# Nanobody substitutions against a Chitinophaga acyl carrier protein

The target is an acyl carrier protein from Chitinophaga. Its site combines helical residues, including Leu30, Ser37, Ala40, Val41, Phe44 and Leu60, with loop residues Phe35, Asn36 and Phe61 through Ser64.

Target sequence: MKNPIESTVINAISNSIDVPESSITAERTLNDLGFNSILAVQLFSKLQTQLGVETAPEELFQMSTVGEIVDYFENKAK

Starting binder, a 125-residue nanobody: EVQLLESGGGLVQPGGSLRLSCAASGRSISDYYIGWFRQAPGKGREFVATISGDGSSTYYGDSVKGRFTISRDNSKNTAYLQMNSLRAEDTAVYYCAATDAGTDPHFFRMFVDYWGQGTQVTVSS

The two are predicted to dock like this:
Amino acid sequence: MKNPIESTVINAISNSIDVPESSITAERTLNDLGFNSILAVQLFSKLQTQLGVETAPEELFQMSTVGEIVDYFENKAK
Amino acid sequence: EVQLLESGGGLVQPGGSLRLSCAASGRSISDYYIGWFRQAPGKGREFVATISGDGSSTYYGDSVKGRFTISRDNSKNTAYLQMNSLRAEDTAVYYCAATDAGTDPHFFRMFVDYWGQGTQVTVSS
């Protein structure tokens, strides 16, 4: 079974841009998957609600890849 | 098409200062957030600072707040990073980057449109 946080993030990305979950690997970026910053804001808002965590805006500057997003939310859910 | 060229890197002693420049060509940078990232050996690119197209908003990484100042001169199509009180841990290749002015700046790294080639900053006694 995949990590619950990872599965939630991948599912949310897949639903946001209608791509298969299998194509969403850790090294991919939201940009190369087809997001823009509006969709990224919406994605992070949904994930905050689904995972019951709050993101801090200044922490977002460091993230680039799906793997980094997963790591971020895993750390927030602790 | 925008091309970004960094300059001003070099070797400096701890406590010293450097000013980096990011000269743009191709288009006016007034339509872009301009930012600086840095990459130390064996690490990913770390966000350093960004400034809005008209210069009204600036954002800094926690490790550089109070020591670094980002600015821009749109008439020269150039952005600057003033680095004061330099430390050994500031050693890195510094990259200029641009993203569209409509981008939410907190997602800057995810949506960079243009990267520069980088300039080396080395802080060593």

Numbering is sequential along each chain, with no antibody scheme. All structures and binding changes here are computed, not measured in a laboratory.

The binder initially engages mainly through CDR3, helped by framework Phe47 and CDR2 Tyr59. Every substitution is in the binder. Each mutant is built on and compared with the running best, and its substitutions carry forward only if it takes that place.

## Thr99Gln and Arg109Val

What do these CDR3 substitutions do? They are predicted to weaken binding greatly, leaving no reliable pose. Thr99 has no steady contact, but Arg109 hydrogen-bonds to the backbone of target Gln62 and forms a salt bridge with target Glu68. Valine cannot supply that charge, which may matter here.

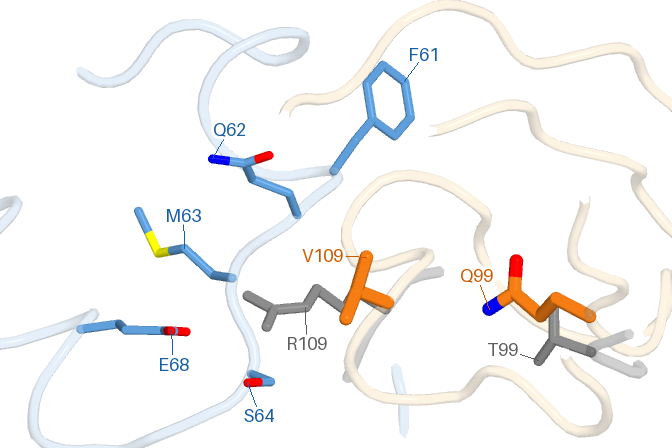
Thr99Gln and Arg109Val near target Phe61 through Ser64 and Glu68, with old side chains gray, new ones orange and target residues blue. Each close-up shows one of several predicted models, with close polar atoms joined by dashes; the discussion ignores those that don't recur across predictions.

## Met110Leu and Phe111Ile

Can branched side chains serve at these CDR3 positions? The mutant is predicted to bind far more weakly, and its placement is uncertain. Met110 reaches target Leu30, Phe44 and Ile69, while Phe111 lies against target Asn31, Phe35 through Ser37, and Ala40. The shorter replacements may fit poorly despite being hydrophobic.

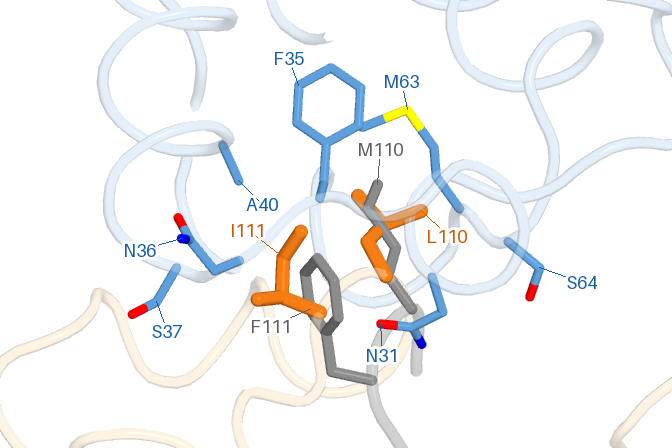
Met110Leu and Phe111Ile near target Phe35, Asn36, Met63 and Ser64.

## Asp104Asn, Pro105Ile and Asp113Lys

What follows from this CDR3 trio? It is predicted to strengthen binding and becomes the running best. Asn104 keeps aspartate's backbone hydrogen bond with target Ser37 and its packing on target Val41. Position 105 still only grazes target Phe61, and 113 has no steady contact. Binder Thr50 gains packing on Phe61, while binder His106 loses its backbone bond there. Removing negative charge may suit this acidic target, but no substitution earns individual credit.

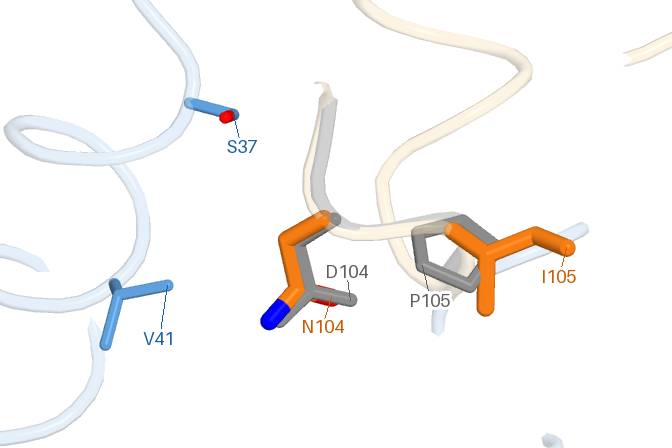
Asp104Asn and Pro105Ile near target Ser37 and Val41.

## Arg109Val

How does Arg109Val fare alone? It is predicted to diminish binding. Valine packs on target Phe61 and Ser64 but lacks arginine's hydrogen bond to target Gln62. Binder Phe37 and Arg45 gain contacts, while binder Thr50 and Tyr59 leave Phe61 and binder Phe47 loses its bond to Gln62. In this background, the exchange appears unfavorable.

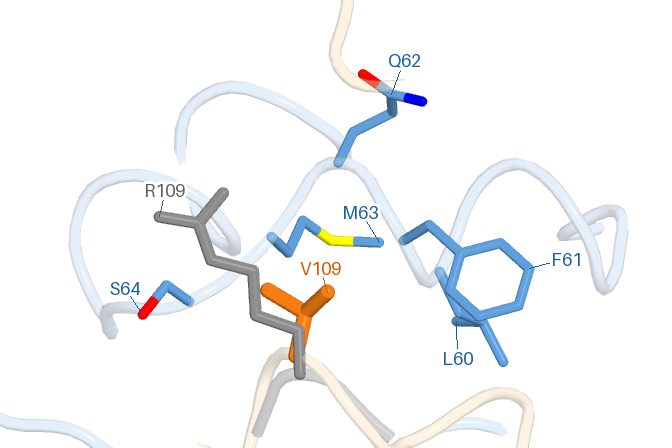
Arg109Val beside target Leu60 through Ser64.

## Thr103His, His106Met and Phe107Leu

What happens with these three in CDR3? They are predicted to destabilize the complex severely, and no dependable pose emerges. Thr103 only brushes target Ser37, but His106 packs on target Pro57, Leu60 and Phe61, and Phe107 covers target Ala40, Val41, Phe44 and Leu60. Losing both rings plausibly leaves this hydrophobic surface poorly covered.

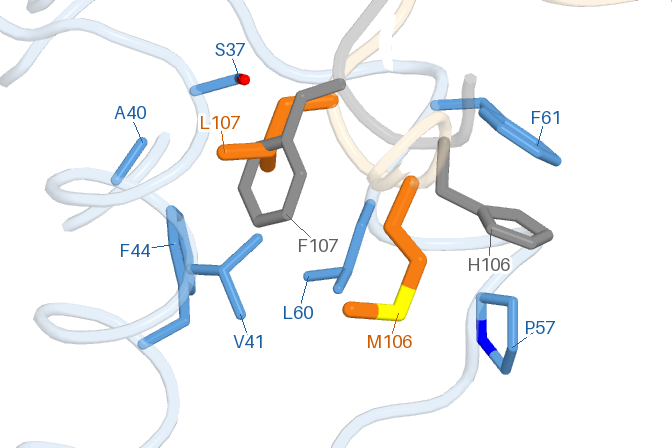
His106Met and Phe107Leu near target Val41, Phe44, Pro57, Leu60 and Phe61.

## Thr50Leu, Thr103Ser and Phe107Leu

What if Phe107Leu has different partners? Binding is again predicted to weaken sharply, with the pose unresolved. Leucine is bulkier than CDR2 Thr50, which touches target Phe61, and smaller than Phe107. Crowding at one position or lost packing at the other could be responsible.

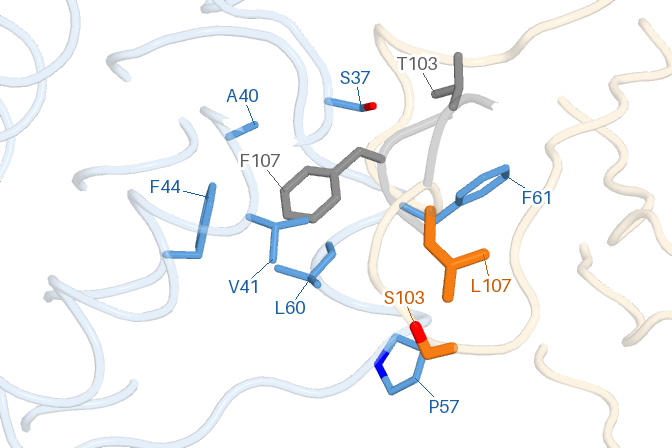
Thr103Ser and Phe107Leu near target Ser37, Ala40, Val41, Phe44 and Leu60.

## Ile105Tyr and Phe108Tyr

How do two tyrosines in CDR3 perform? The mutant is predicted to bind much more weakly and cannot be placed reliably. Ile105 skims target Phe61, and Phe108 packs against it. Extra bulk or an unpartnered hydroxyl may disturb this arrangement.

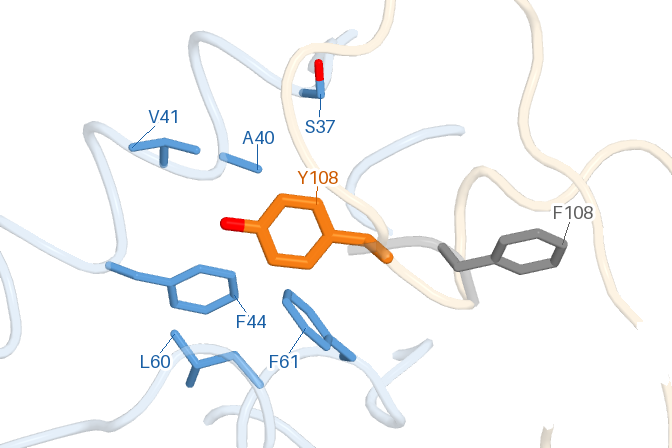
Phe108Tyr near target Val41, Phe44, Leu60 and Phe61.

## His106Leu, Arg109Lys and Phe111Tyr

What comes of these CDR3 exchanges? They are predicted to diminish binding greatly, leaving the pose in doubt. Leucine removes the ring beside target Pro57 and Phe61, lysine alters the group bonding to target Gln62, and tyrosine adds a hydroxyl near target Phe35. Their effects cannot be separated.

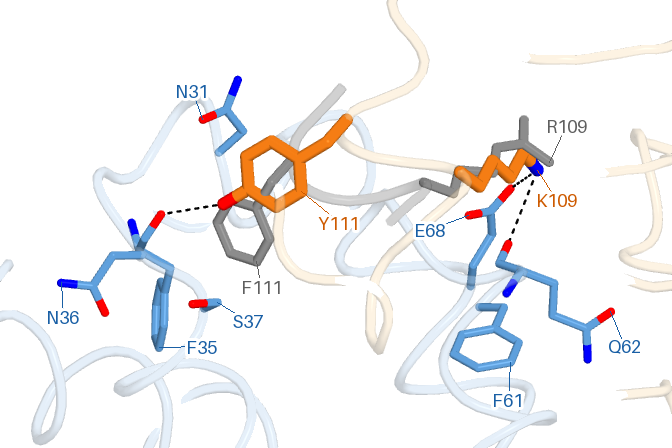
Arg109Lys and Phe111Tyr near target Phe35, Asn36, Phe61, Gln62 and Glu68.

## Gly102Glu and Phe111Glu

What do two glutamates bring to CDR3? They are predicted to destabilize the complex greatly, with no trustworthy pose. Gly102 lightly touches target Ser37. Replacing Phe111 trades ring packing around target Phe35 and Ala40 for a charge that is probably costly to bury.

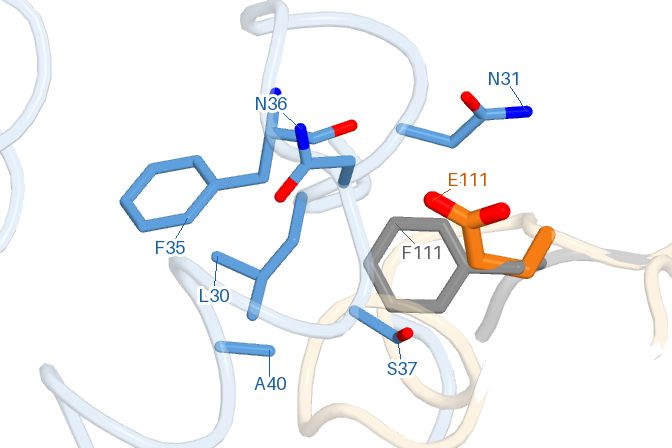
Phe111Glu, laid onto the earlier design's pose, near target Leu30, Asn31, Phe35 through Ser37, and Ala40.

## Tyr33Asn and Arg109Val

How does Arg109Val behave alongside Tyr33Asn in CDR1? This mutant is predicted to bind far more tightly and becomes the running best. Val109 packs on target Phe61 and Gln62 and forms a backbone-to-backbone hydrogen bond with Phe61. Binder Phe37 and Arg45 engage Gln62 as binder Phe47 loses its bond there, and binder His106 leaves target Leu60.

Valine alone was unfavorable in the same background, so Tyr33Asn makes the difference. Neither residue at 33 contacts the target steadily, suggesting an indirect effect, perhaps on how CDR3 sits.

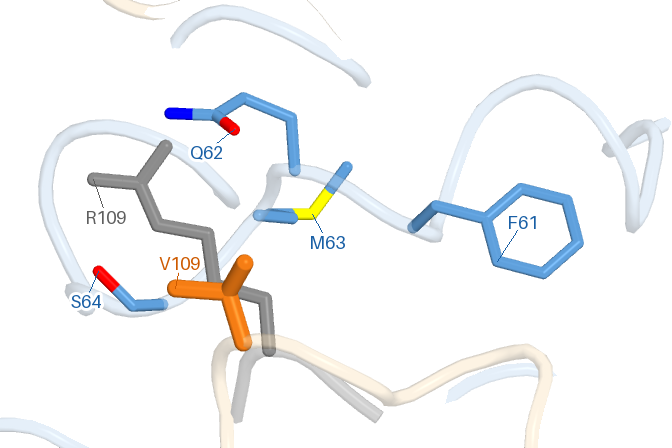
Arg109Val beside target Phe61, Gln62, Met63 and Ser64.

## Phe111Gly

What happens without a side chain at 111? Binding is predicted to weaken drastically, and no convincing pose remains. Glycine cannot cover target Asn31, Phe35 through Ser37, and Ala40, and it makes the loop more flexible. This lone substitution suggests that Phe111 is an anchor.

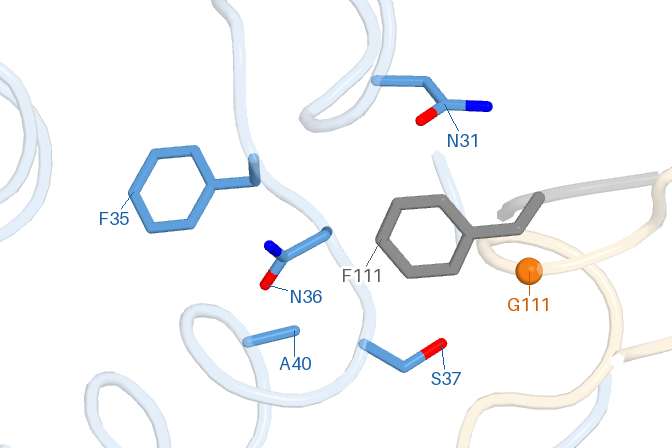
Phe111Gly near target Asn31, Phe35, Asn36, Ser37 and Ala40.

## Tyr59Trp

What does a larger ring do in CDR2? Predicted binding is about unchanged, so Tyr59 stays. Both residues pack on target Phe61, and tryptophan's extra surface finds no new partner.

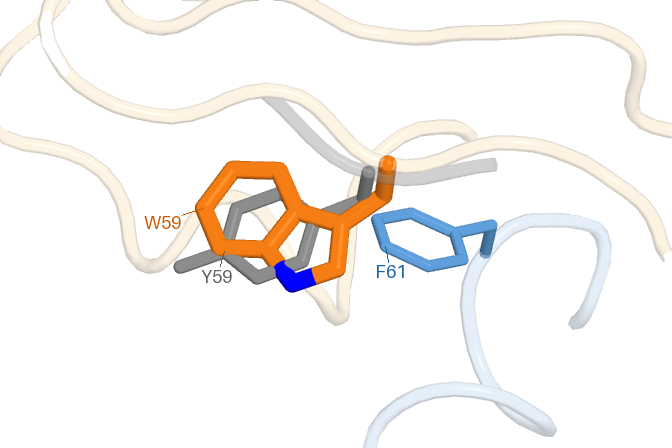
Tyr59Trp beside target Phe61.

## Phe107Tyr and Phe111Met

How does this CDR3 pair fare? It is predicted to weaken binding. Tyr107 preserves phenylalanine's contacts, whereas Met111 keeps target Phe35 and Asn36 but loses Asn31, Ser37 and Ala40. Binder Thr103 and Met110 gain contacts, while binder Phe37 and Arg45 lose interactions with target Gln62. Reduced coverage at 111 is a plausible, unisolated cause.

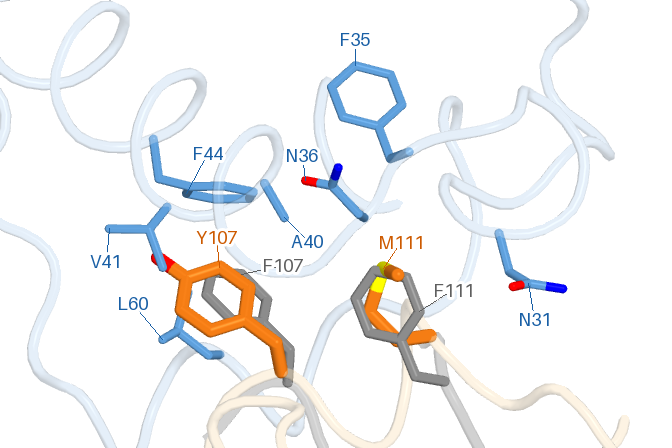
Phe107Tyr and Phe111Met near target Phe35, Asn36, Ala40, Val41, Phe44 and Leu60.

## Tyr59Phe, Phe108Tyr and Val109Thr

What follows from removing one hydroxyl and adding two? The mutant is predicted to bind far more weakly, without a settled pose. All three original residues pack on target Phe61, so added polarity at 108 or 109 may suit its ring poorly.

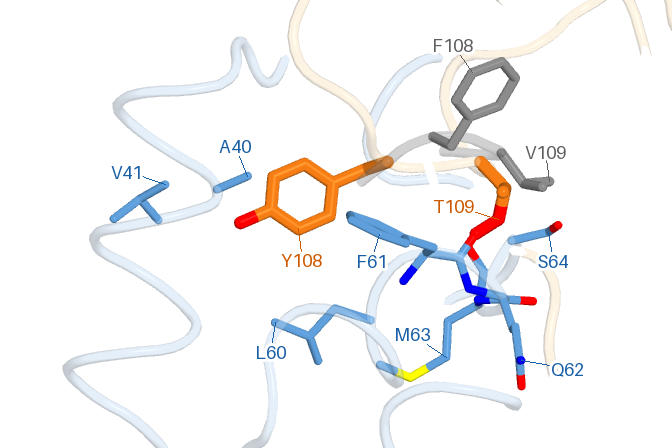
Phe108Tyr and Val109Thr near target Leu60 through Ser64.

## Val109Tyr

What does an aromatic residue do at 109? It is predicted to leave binding much the same, and valine stays. Tyrosine extends packing to target Met63 and Ser64 but loses the backbone bond with target Phe61. Binder Phe47 regains its bond to target Gln62 as binder Phe37 and Arg45 lose interactions there. Gains and losses appear to cancel.

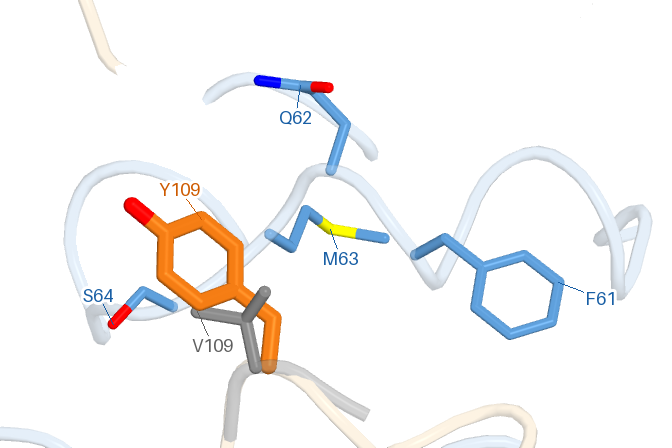
Val109Tyr beside target Phe61, Gln62, Met63 and Ser64.

## Tyr59Met and Phe111Ile

Can aliphatic side chains replace these rings? They are predicted to diminish binding sharply, leaving the binder's position uncertain. Tyr59 packs on target Phe61 and Phe111 around target Phe35. Either loss could matter, though the glycine mutant already shows that 111 is sensitive.

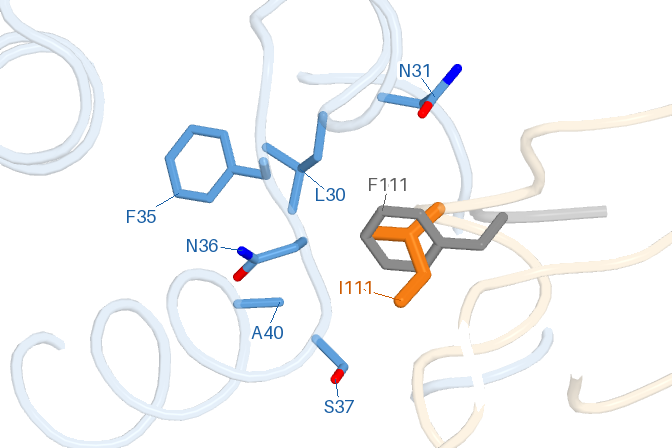
Phe111Ile near target Leu30, Asn31, Phe35 through Ser37, and Ala40.

## Thr50Met

What does a longer side chain do at this CDR2 position? It is predicted to destabilize the complex greatly. Methionine still packs on target Phe61, and only binder Arg45's packing on target Gln62 disappears. The contacts do not explain so large a change, although crowding is possible.

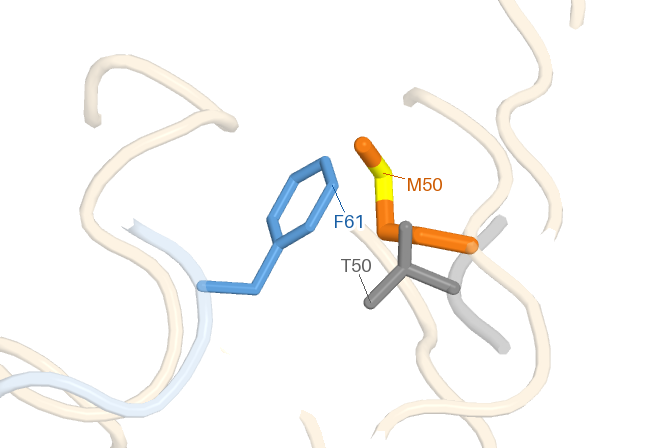
Thr50Met beside target Phe61.

## Phe107Leu and Phe111Met

What if Phe111Met is paired with Phe107Leu? The mutant is predicted to bind much more weakly and has no credible pose. The earlier mutant with Tyr107 and Met111 kept its pose and fell less. Since they differ only at 107, a ring appears better suited to target Ala40, Val41, Phe44 and Leu60.

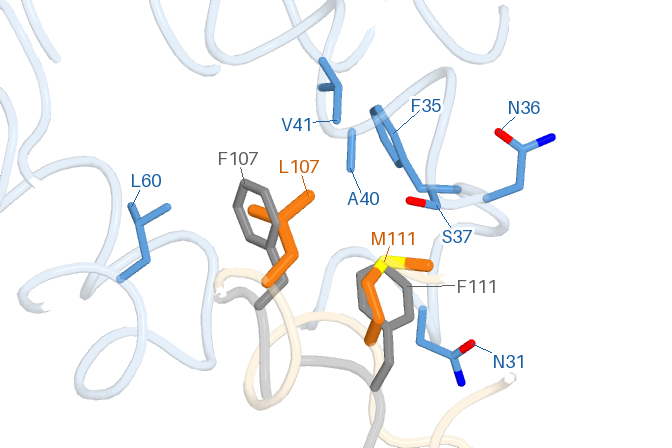
Phe107Leu and Phe111Met near target Phe35, Asn36, Ala40, Val41 and Leu60.

## Thr99Gln

How does Thr99Gln fare alone? It is predicted to boost binding and becomes the running best. Neither residue contacts the target steadily, so contacts offer no explanation; glutamine may support CDR3's shape. Thr99Gln and Arg109Val were unfavorable together in the starting design, which shows how much background matters.

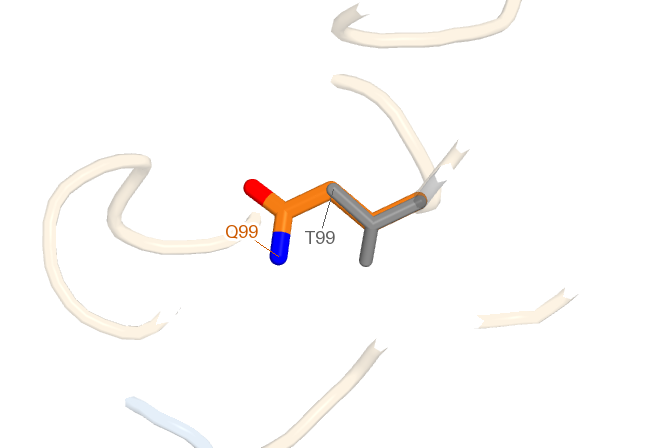
Thr99Gln, with no target residue close enough to be drawn.

## What this target wants from a binder

The overall best carries Tyr33Asn, Thr99Gln, Asp104Asn, Pro105Ile, Arg109Val and Asp113Lys. It is predicted to bind far more tightly than the start, with a confidently modelled interface.

Final sequence: EVQLLESGGGLVQPGGSLRLSCAASGRSISDYNIGWFRQAPGKGREFVATISGDGSSTYYGDSVKGRFTISRDNSKNTAYLQMNSLRAEDTAVYYCAAQDAGTNIHFFVMFVKYWGQGTQVTVSS

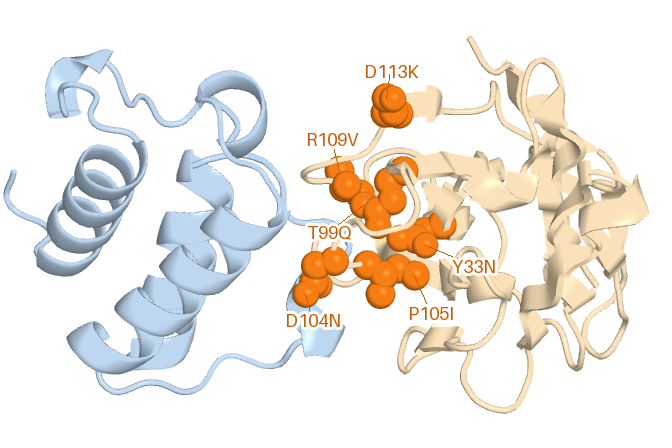
The final complex, with the target pale blue, the binder pale orange and side chains that differ from the start as orange spheres.

The predictions favor a largely hydrophobic CDR3 face. Binder position 111 is best served by phenylalanine around target Phe35, and 107 by an aromatic ring against target Val41, Phe44 and Leu60. Binder Met110 reaches target Leu30 and Ile69, and binder Asn104 holds a backbone bond with target Ser37, though neither was tested alone.

Target Phe61 is surrounded by binder Phe47, Thr50, Tyr59, His106, Phe108 and Val109. The predictions favor threonine at 50, accept tyrosine or tryptophan at 59, and accept valine or tyrosine at 109 with Asn33 present. They also favor Asn33 and Gln99 in this background, despite their lack of steady contact.

They argue against shrinking or charging 111, leucine at 107 and a longer side chain at 50. Added polarity at 108 also looks risky, although it was only tried alongside other substitutions.